# Editing a minibinder against an Rrf2 family regulator

The target is an Rrf2 family transcriptional regulator from the Terrabacteria group: MISQTAEYALRAVAYLTQHPDEPYPIAVIAEATQVSPSYLAKVMRALSQAGIVRAQRGPAGGFTLAVPPQDLTVFDVVDCVTPVPRIRSCPLGLPEHARELCPLHAQLDAAAARIEESLRKATFADLTRNSMFPERPRTADDTRPPA

The starting design is an 87-residue minibinder: NREARELHVIAFKYRRSIRQLMSEHVIEDEEIAYKTKRAYKRAIKVFNEIMDEDDEEVIEELLEELRKLVKKLFKLLMKVLKIIAAQ

Here is the predicted structure of the unmutated complex.
Amino acid sequence: MISQTAEYALRAVAYLTQHPDEPYPIAVIAEATQVSPSYLAKVMRALSQAGIVRAQRGPAGGFTLAVPPQDLTVFDVVDCVTPVPRIRSCPLGLPEHARELCPLHAQLDAAAARIEESLRKATFADLTRNSMFPERPRTADDTRPPA
Amino acid sequence: NREARELHVIAFKYRRSIRQLMSEHVIEDEEIAYKTKRAYKRAIKVFNEIMDEDDEEVIEELLEELRKLVKKLFKLLMKVLKIIAAQ
């Protein structure tokens, strides 16, 4: 359901949430998240352009969160790398479908809206304290078994 | 710089609210969308410049620009709210 790019972005942000206050180079994040460094660079660029992370240059540089975990939602991260699809316009480009969806598209849009609402309520502060989206980055050793 | 971090979070939240409200209320205003994207993109750039800058006078100039950008995003949010109220 969530794209691979969005999953990798969620892993990267979760890692930075669990390791706050210090910048981490892309190689460290890539190893922890099990994402190739080149693919992770694409992900981190999107997160930086969205203002979610900050890149710091130099030998002590790396990436940090630019938004506190309590203000950052799962939706914020997913939306910046893979825009959540909305059925707001007809795939055929017909104007009448832009105003009123057919019954099938209306059902699909309603389902997308419910998923979006859930993602907007899930903050990264909650994820590091409570349950996380299905896969945890880096934390195979924590006291809770994998889901 | 603490003020820059606070202003960045405010800009992030304003941009997020604008996008969410326009989506939820099916507001297709290209000017608001463009101005929001442009203002927020510049706000990120200014924020990063402040965080990399050591000169206090330059920092204060950049902070003033960031404050103006946050105010612009707030005004755009108010425009969206006015459109919703008229619906």
């Amino acid at each position: 359901m969530i794209s691979q790019t969005a999953e990798y972005a969620l892993r990267a942000v979760a890692y930075l949430t669990q390791h706050p206050d210090e910048p981490y180079p892309i190689a460290v994040i890539a190893e922890a998240t099990q994402v190739s460094p080149s693919y992770l660079a694409k992900v981190m660029r999107a997160l930086s352009q969205a203002g979610i992370v900050r890149a710091q240059r130099g030998p002590a540089g790396g990436f940090t969160l630019a938004v506190p975990p309590q203000d950052l939602t799962v939706f914020d991260v997913v939306d910046c790398v893979t825009p959540v699809p909305r059925i707001r316009s007809c795939p055929l480009g017909l104007p009448e479908h832009a105003r009123e969806l057919c019954p099938l598209h209306a059902q699909l849009d309603a389902a997308a809206a419910r998923i979006e609402e859930s993602l907007r309520k899930a903050t990264f502060a909650d994820l590091t304290r409570n349950s996380m989206f299905p896969e945890r980055p880096r934390t195979a050793d924590d006291t809770r078994p994998p889901a | 710089n603490r003020e820059a971090r606070e202003l960045h979070v405010i800009a992030f939240k304003y941009r997020r609210s604008i996008r969410q409200l326009m989506s939820e209320h099916v507001i297709e205003d290209e000017e608001i969308a463009y101005k929001t994207k442009r203002a927020y993109k510049r706000a990120i750039k200014v924020f990063n410049e402040i965080m990399d800058e050591d000169d206090e006078e330059v920092i204060e100039e950049l902070l003033e620009e960031l404050r103006k950008l946050v105010k612009k995003l707030f005004k755009l949010l108010m425009k969206v709210l006015k459109i919703i109220a008229a619906q």

The site centres on target loops carrying G51, A66, V67 and P68, with acidic D71, D76 and D79 in nearby helices and R54 on a strand. Binder helix 1 crosses the loops and the acidic patch and reaches target R120, while helix 2 meets target A50, G51 and R54. All structures and outcomes here are computed predictions, and none has been confirmed by experiment. Edits always refer to binder residues.

## The acidic patch and its flanks

The first design, V9T/A43S/F74Y, is predicted to bind better than the start and becomes the running best. On helix 1, T9 keeps the valine's contact with target P68 and also reaches D71, a plausible neighbour for a small polar side chain. Positions 43 and 74, on helices 2 and 3, make no lasting target contact before or after. Any of the edits could be responsible.

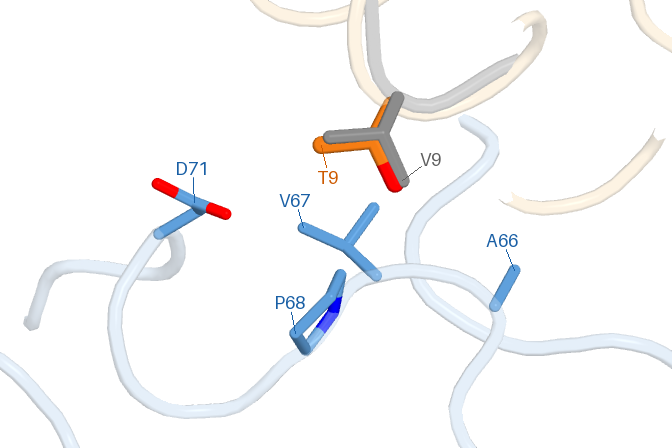
V9T is shown beside target P68 and D71, with the old side chain gray, the new one orange and target residues blue. Here and below, any dashes link polar atoms that lie close in one sampled model; some don't hold up in repeat predictions, and the text doesn't count them.

With K13A/E24V/Y40H, predicted affinity is far lower. Alanine removes the salt bridge from binder K13 to target D71, and V24 loses a glancing contact with target R88. On helix 2, Y40 lies against target A50 and hydrogen-bonds to its backbone, whereas the shorter histidine only grazes it. Binder I44 gains contact with A50, evidently without compensating.

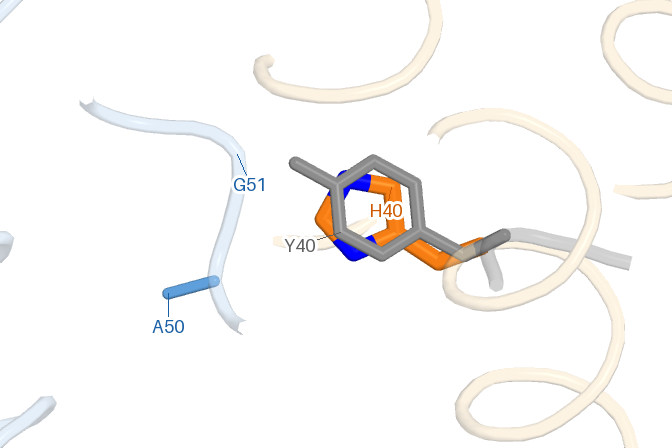
Y40H is shown with target A50 and G51.

R19N/E24V/D52R is also expected to be a much weaker binder. Salt bridges disappear between binder R19 and target D79 and between binder D52 and target R54, along with the light touch at position 24. Placing an arginine near R54 may add repulsion.

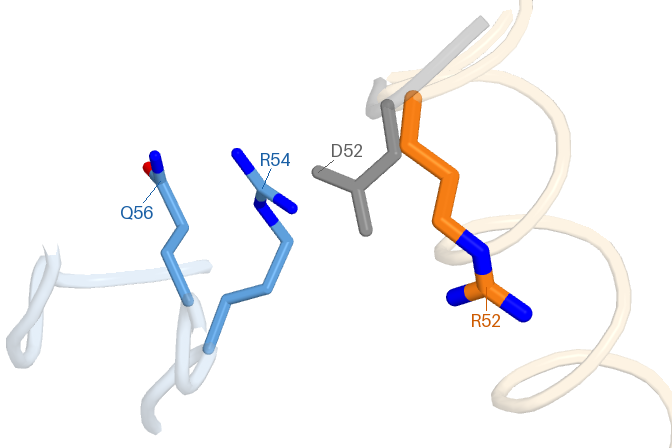
D52R is shown near target R54 and Q56.

R19L/Q20V/F47V is predicted to weaken binding greatly. Leucine cannot pair with target D79, and V20 stays against target R120 without the glutamine's hydrogen bond. On helix 2, V47 hardly reaches target R54, where the phenyl ring rested. The salt bridge from binder D52 goes too, so the ring may help position that arginine.

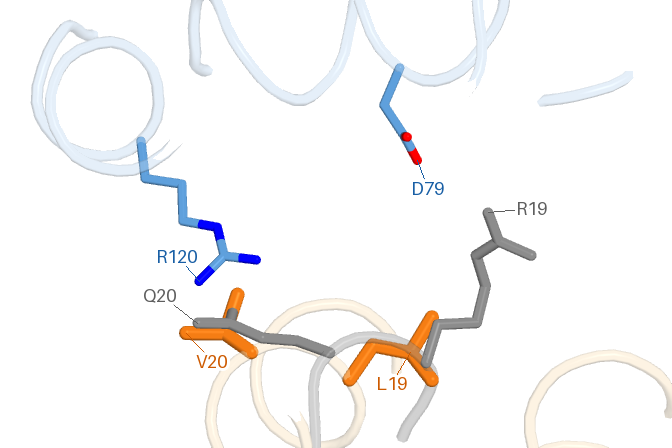
Q20V and R19L are shown with target R120 and D79.

The F12Y/Q20K design underperforms the running best in silico. Binder F12 sits among target I52, V67, L72 and D76. Tyrosine adds a hydrogen bond to D76 but leaves I52 and L72, perhaps a poor trade in a largely nonpolar hollow. K20 still touches target R120, but loses the hydrogen bond and brings a like charge.

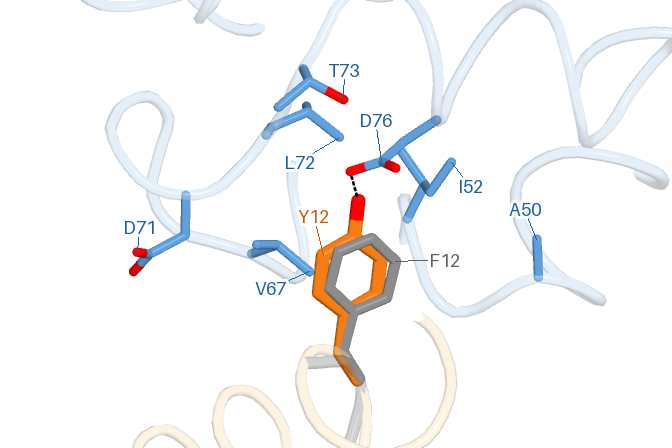
F12Y is shown among target I52, V67, L72 and D76.

R19Q/E24F/N48D is predicted to bind far worse. On helix 2, D48 turns a simple contact with target R54 into a salt bridge and a backbone hydrogen bond. However, Q19 loses target D79 and F24 loses the brush with target R88. Every design lacking R19 so far falls steeply, which points to its salt bridge, although other edits always accompany the loss.

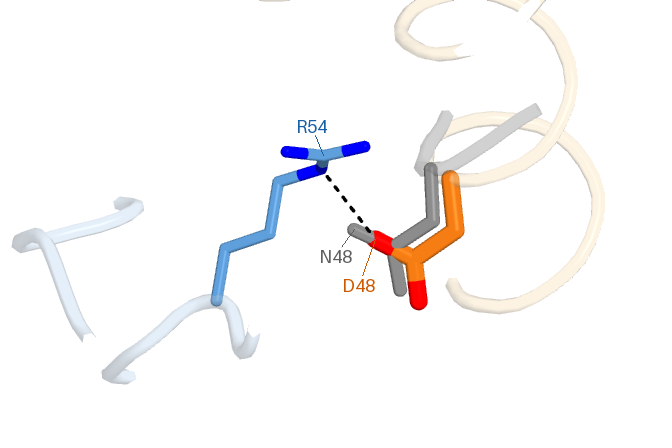
N48D is shown beside target R54.

## The rim and the surface around target G51

Predicted affinity is lower for S17A/H25G/V26A. Positions 17 and 25 have no stable target contact in either form, and the loop residue V26 gives up only a faint one with target R88. The contacts explain little here, though glycine might loosen the end of helix 1.

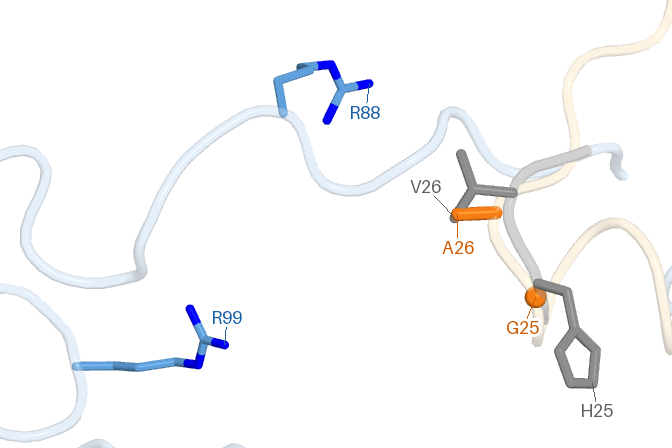
V26A and H25G are shown with target R88 and R99.

I44V/K71E leaves predicted binding about the same and is not carried forward. Valine, a methylene smaller than isoleucine, still rests against target G51. Binder position 71, on helix 3, stays out of the interface with either charge.

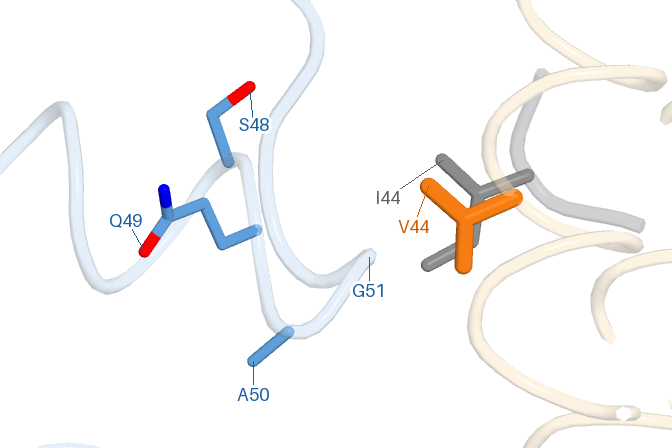
I44V is shown against target S48, Q49, A50 and G51.

Q20L/I44V is expected to be a weaker binder. V44 again keeps its contact with target G51, while L20 touches target R120 but cannot hydrogen-bond to it. Since the previous design tolerates V44, losing the glutamine's amide is the likelier cause.

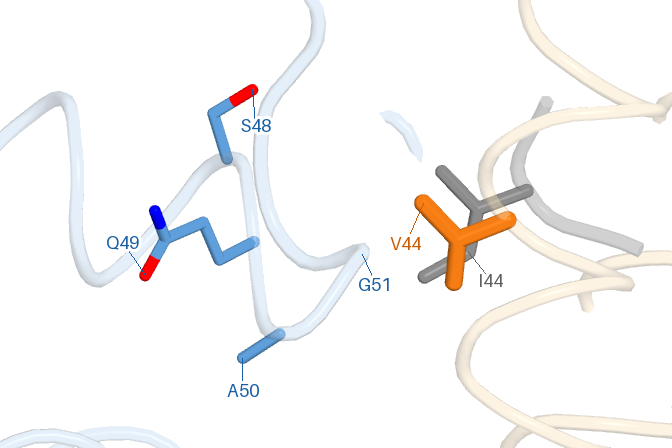
I44V is shown with target residues S48 through G51.

## Backbone contacts and the central hollow

R16S/E24K/Y40R underperforms by a wide margin in silico. Binder R16 both hydrogen-bonds to the backbone of target D71 and forms a salt bridge with D76; serine manages only a hydrogen bond to D76. R40 skims target A50 and G51 without the tyrosine's backbone bond, and K24 loses touch with target R88. Elsewhere, binder I44 gains target A50 and Q20 loses its hydrogen bond to target R120, so the disruption is spread out.

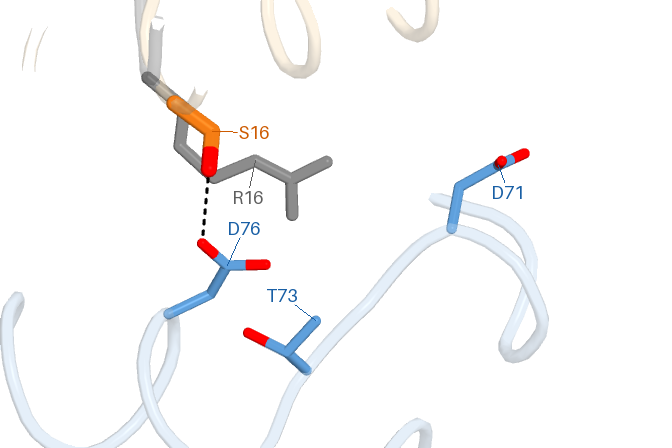
R16S is shown with target D71, T73 and D76.

For H8I/F12T/M51K, predicted affinity is much lower. The variant cannot be placed reliably on the target, so only the old contacts can guide us. H8 hydrogen-bonds to the backbone of target G51 and touches A66, F12 fills the hollow, and M51 lies along target R54. Isoleucine's side chain cannot make that bond, threonine would probably underfill the hollow, and lysine could repel R54.

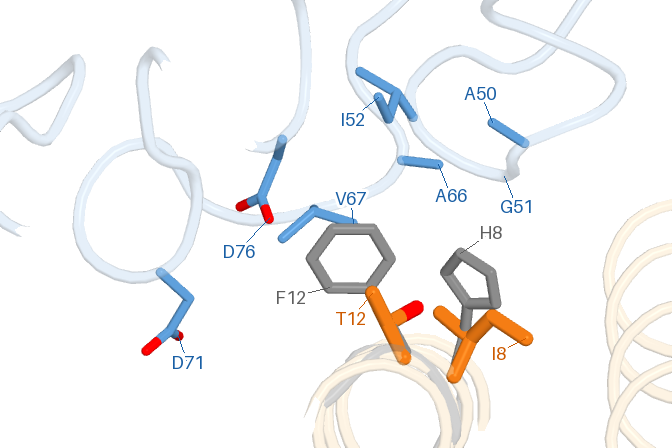
F12T and H8I, laid onto the earlier design's pose, are shown with target G51, I52, A66 and V67.

F12Y/V26Y/F47S is predicted to bind worse. Y12 again trades target I52 and L72 for a hydrogen bond to D76. Y26 bonds to target R86 and leans on R88, while S47 replaces ring contact with a hydrogen bond to target R54. Binder D52 loses its salt bridge, and R16 fits less closely against target D76. The new hydrogen bonds apparently do not repay these losses.

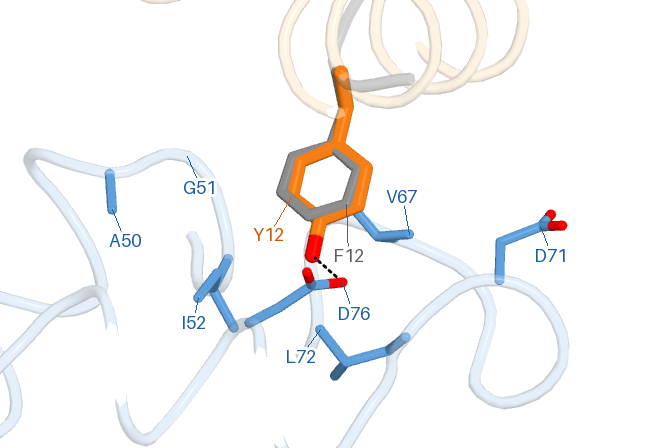
F12Y is shown with target I52, V67, L72 and D76.

## Helix 2 and the target loops

I44V/M78Q is predicted to bind better, and both edits enter the running best. V44 meets target G51 as isoleucine does, and position 78 on helix 3 has no persistent target contact either way. The contacts do not explain the gain. Earlier designs with V44 show no improvement, so an indirect effect of Q78 is possible, but it is never tested alone.

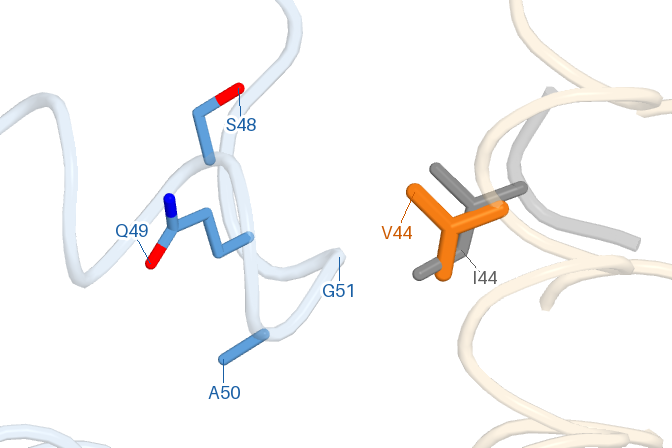
I44V is shown near target Q49, A50 and G51.

K13Q/Y40Q/F47W is expected to be a far weaker binder than this new running best. Q13 loses the salt bridge to target D71. Q40 preserves the hydrogen bond to the backbone of target A50 but lacks the ring's snug fit. W47 keeps target R54 and adds A66, and binder N48 gains a hydrogen bond to R54. The lost charge and ring are reasonable suspects, though the bulky tryptophan cannot be cleared.

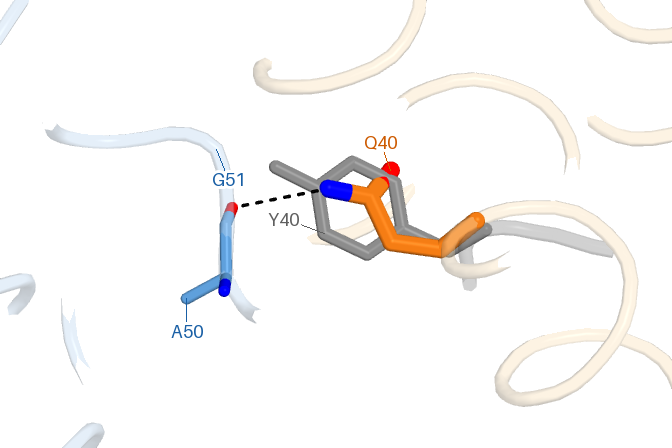
Y40Q is shown beside target A50 and G51.

F12L/R19K/M51S is predicted to weaken binding sharply, and no dependable arrangement of the complex emerges. Leucine stays nonpolar and lysine stays positive, but they may lack the shape to fill the hollow and the reach to pair with target D79. Serine offers target R54 much less surface than methionine does.

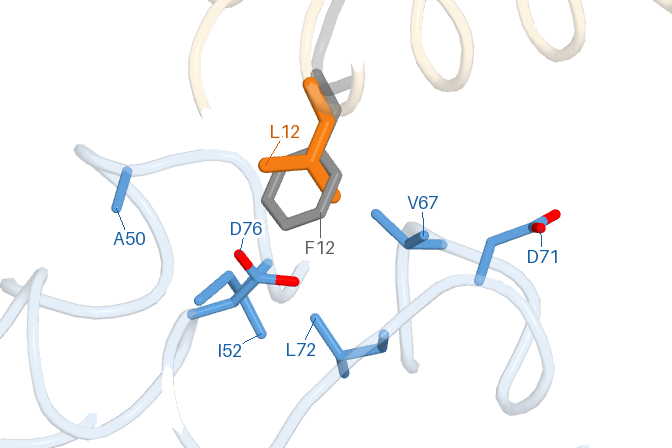
F12L is shown among target I52, V67, L72 and D76.

With T9V/V26A/M51E, predicted affinity is essentially unchanged, and the running best stands. Restoring V9 keeps target P68 and drops D71, while neither residue at 26 holds a target contact. E51 lies against target R54 as methionine does, with no salt bridge despite its charge. This cautions against crediting T9 alone for the first gain.

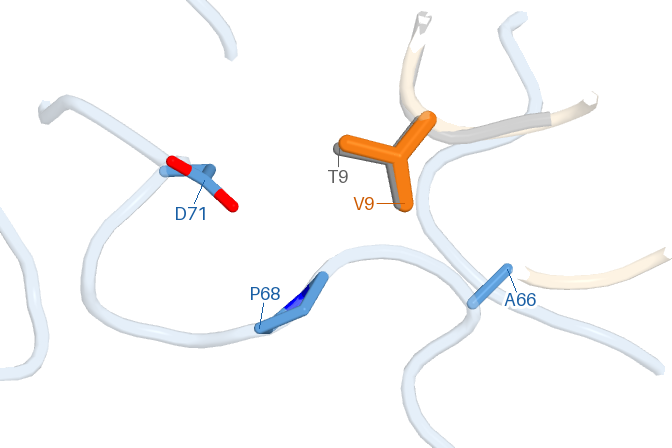
T9V is shown with target A66, P68 and D71.

## The whole interface

The best design carries V9T/A43S/I44V/F74Y/M78Q and is predicted to bind far better than the start: NREARELHTIAFKYRRSIRQLMSEHVIEDEEIAYKTKRAYKRSVKVFNEIMDEDDEEVIEELLEELRKLVKKLYKLLQKVLKIIAAQ

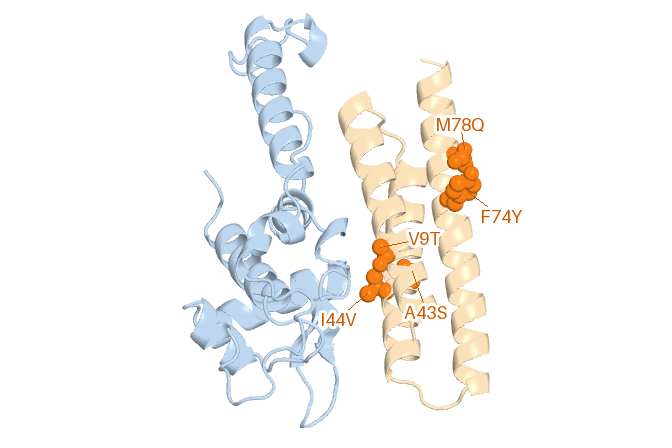
The final complex is shown with the target pale blue, the binder pale orange and side chains that differ from the start as orange spheres.

Because every design combines edits, the preferences at single positions are inferences. On binder helix 1, the predictions favor phenylalanine at 12 for the hollow formed by target I52, V67 and L72. They also favor long, positive side chains, K13, R16 and R19, facing target D71, D76 and D79. Hydrogen bonds flank this stretch, from binder H8 to the backbone of target G51 and from binder Q20 to target R120.

On helix 2, they favor tyrosine at 40, which offers target A50 both a ring and a hydrogen bond, and valine or isoleucine at 44 over target G51. Binder F47 and D52 give target R54 an aromatic face and an opposite charge. Positions 9 and 51 appear more forgiving, accepting valine and glutamate respectively.

The predictions disfavor removing the salt bridges, shrinking the aromatic side chains, adding a hydroxyl to F12, or replacing Q20 with a nonpolar or positive residue. Extra hydrogen bonds elsewhere do not rescue such designs. Both improvements leave these core contacts intact, pairing a small edit at the interface with changes away from it.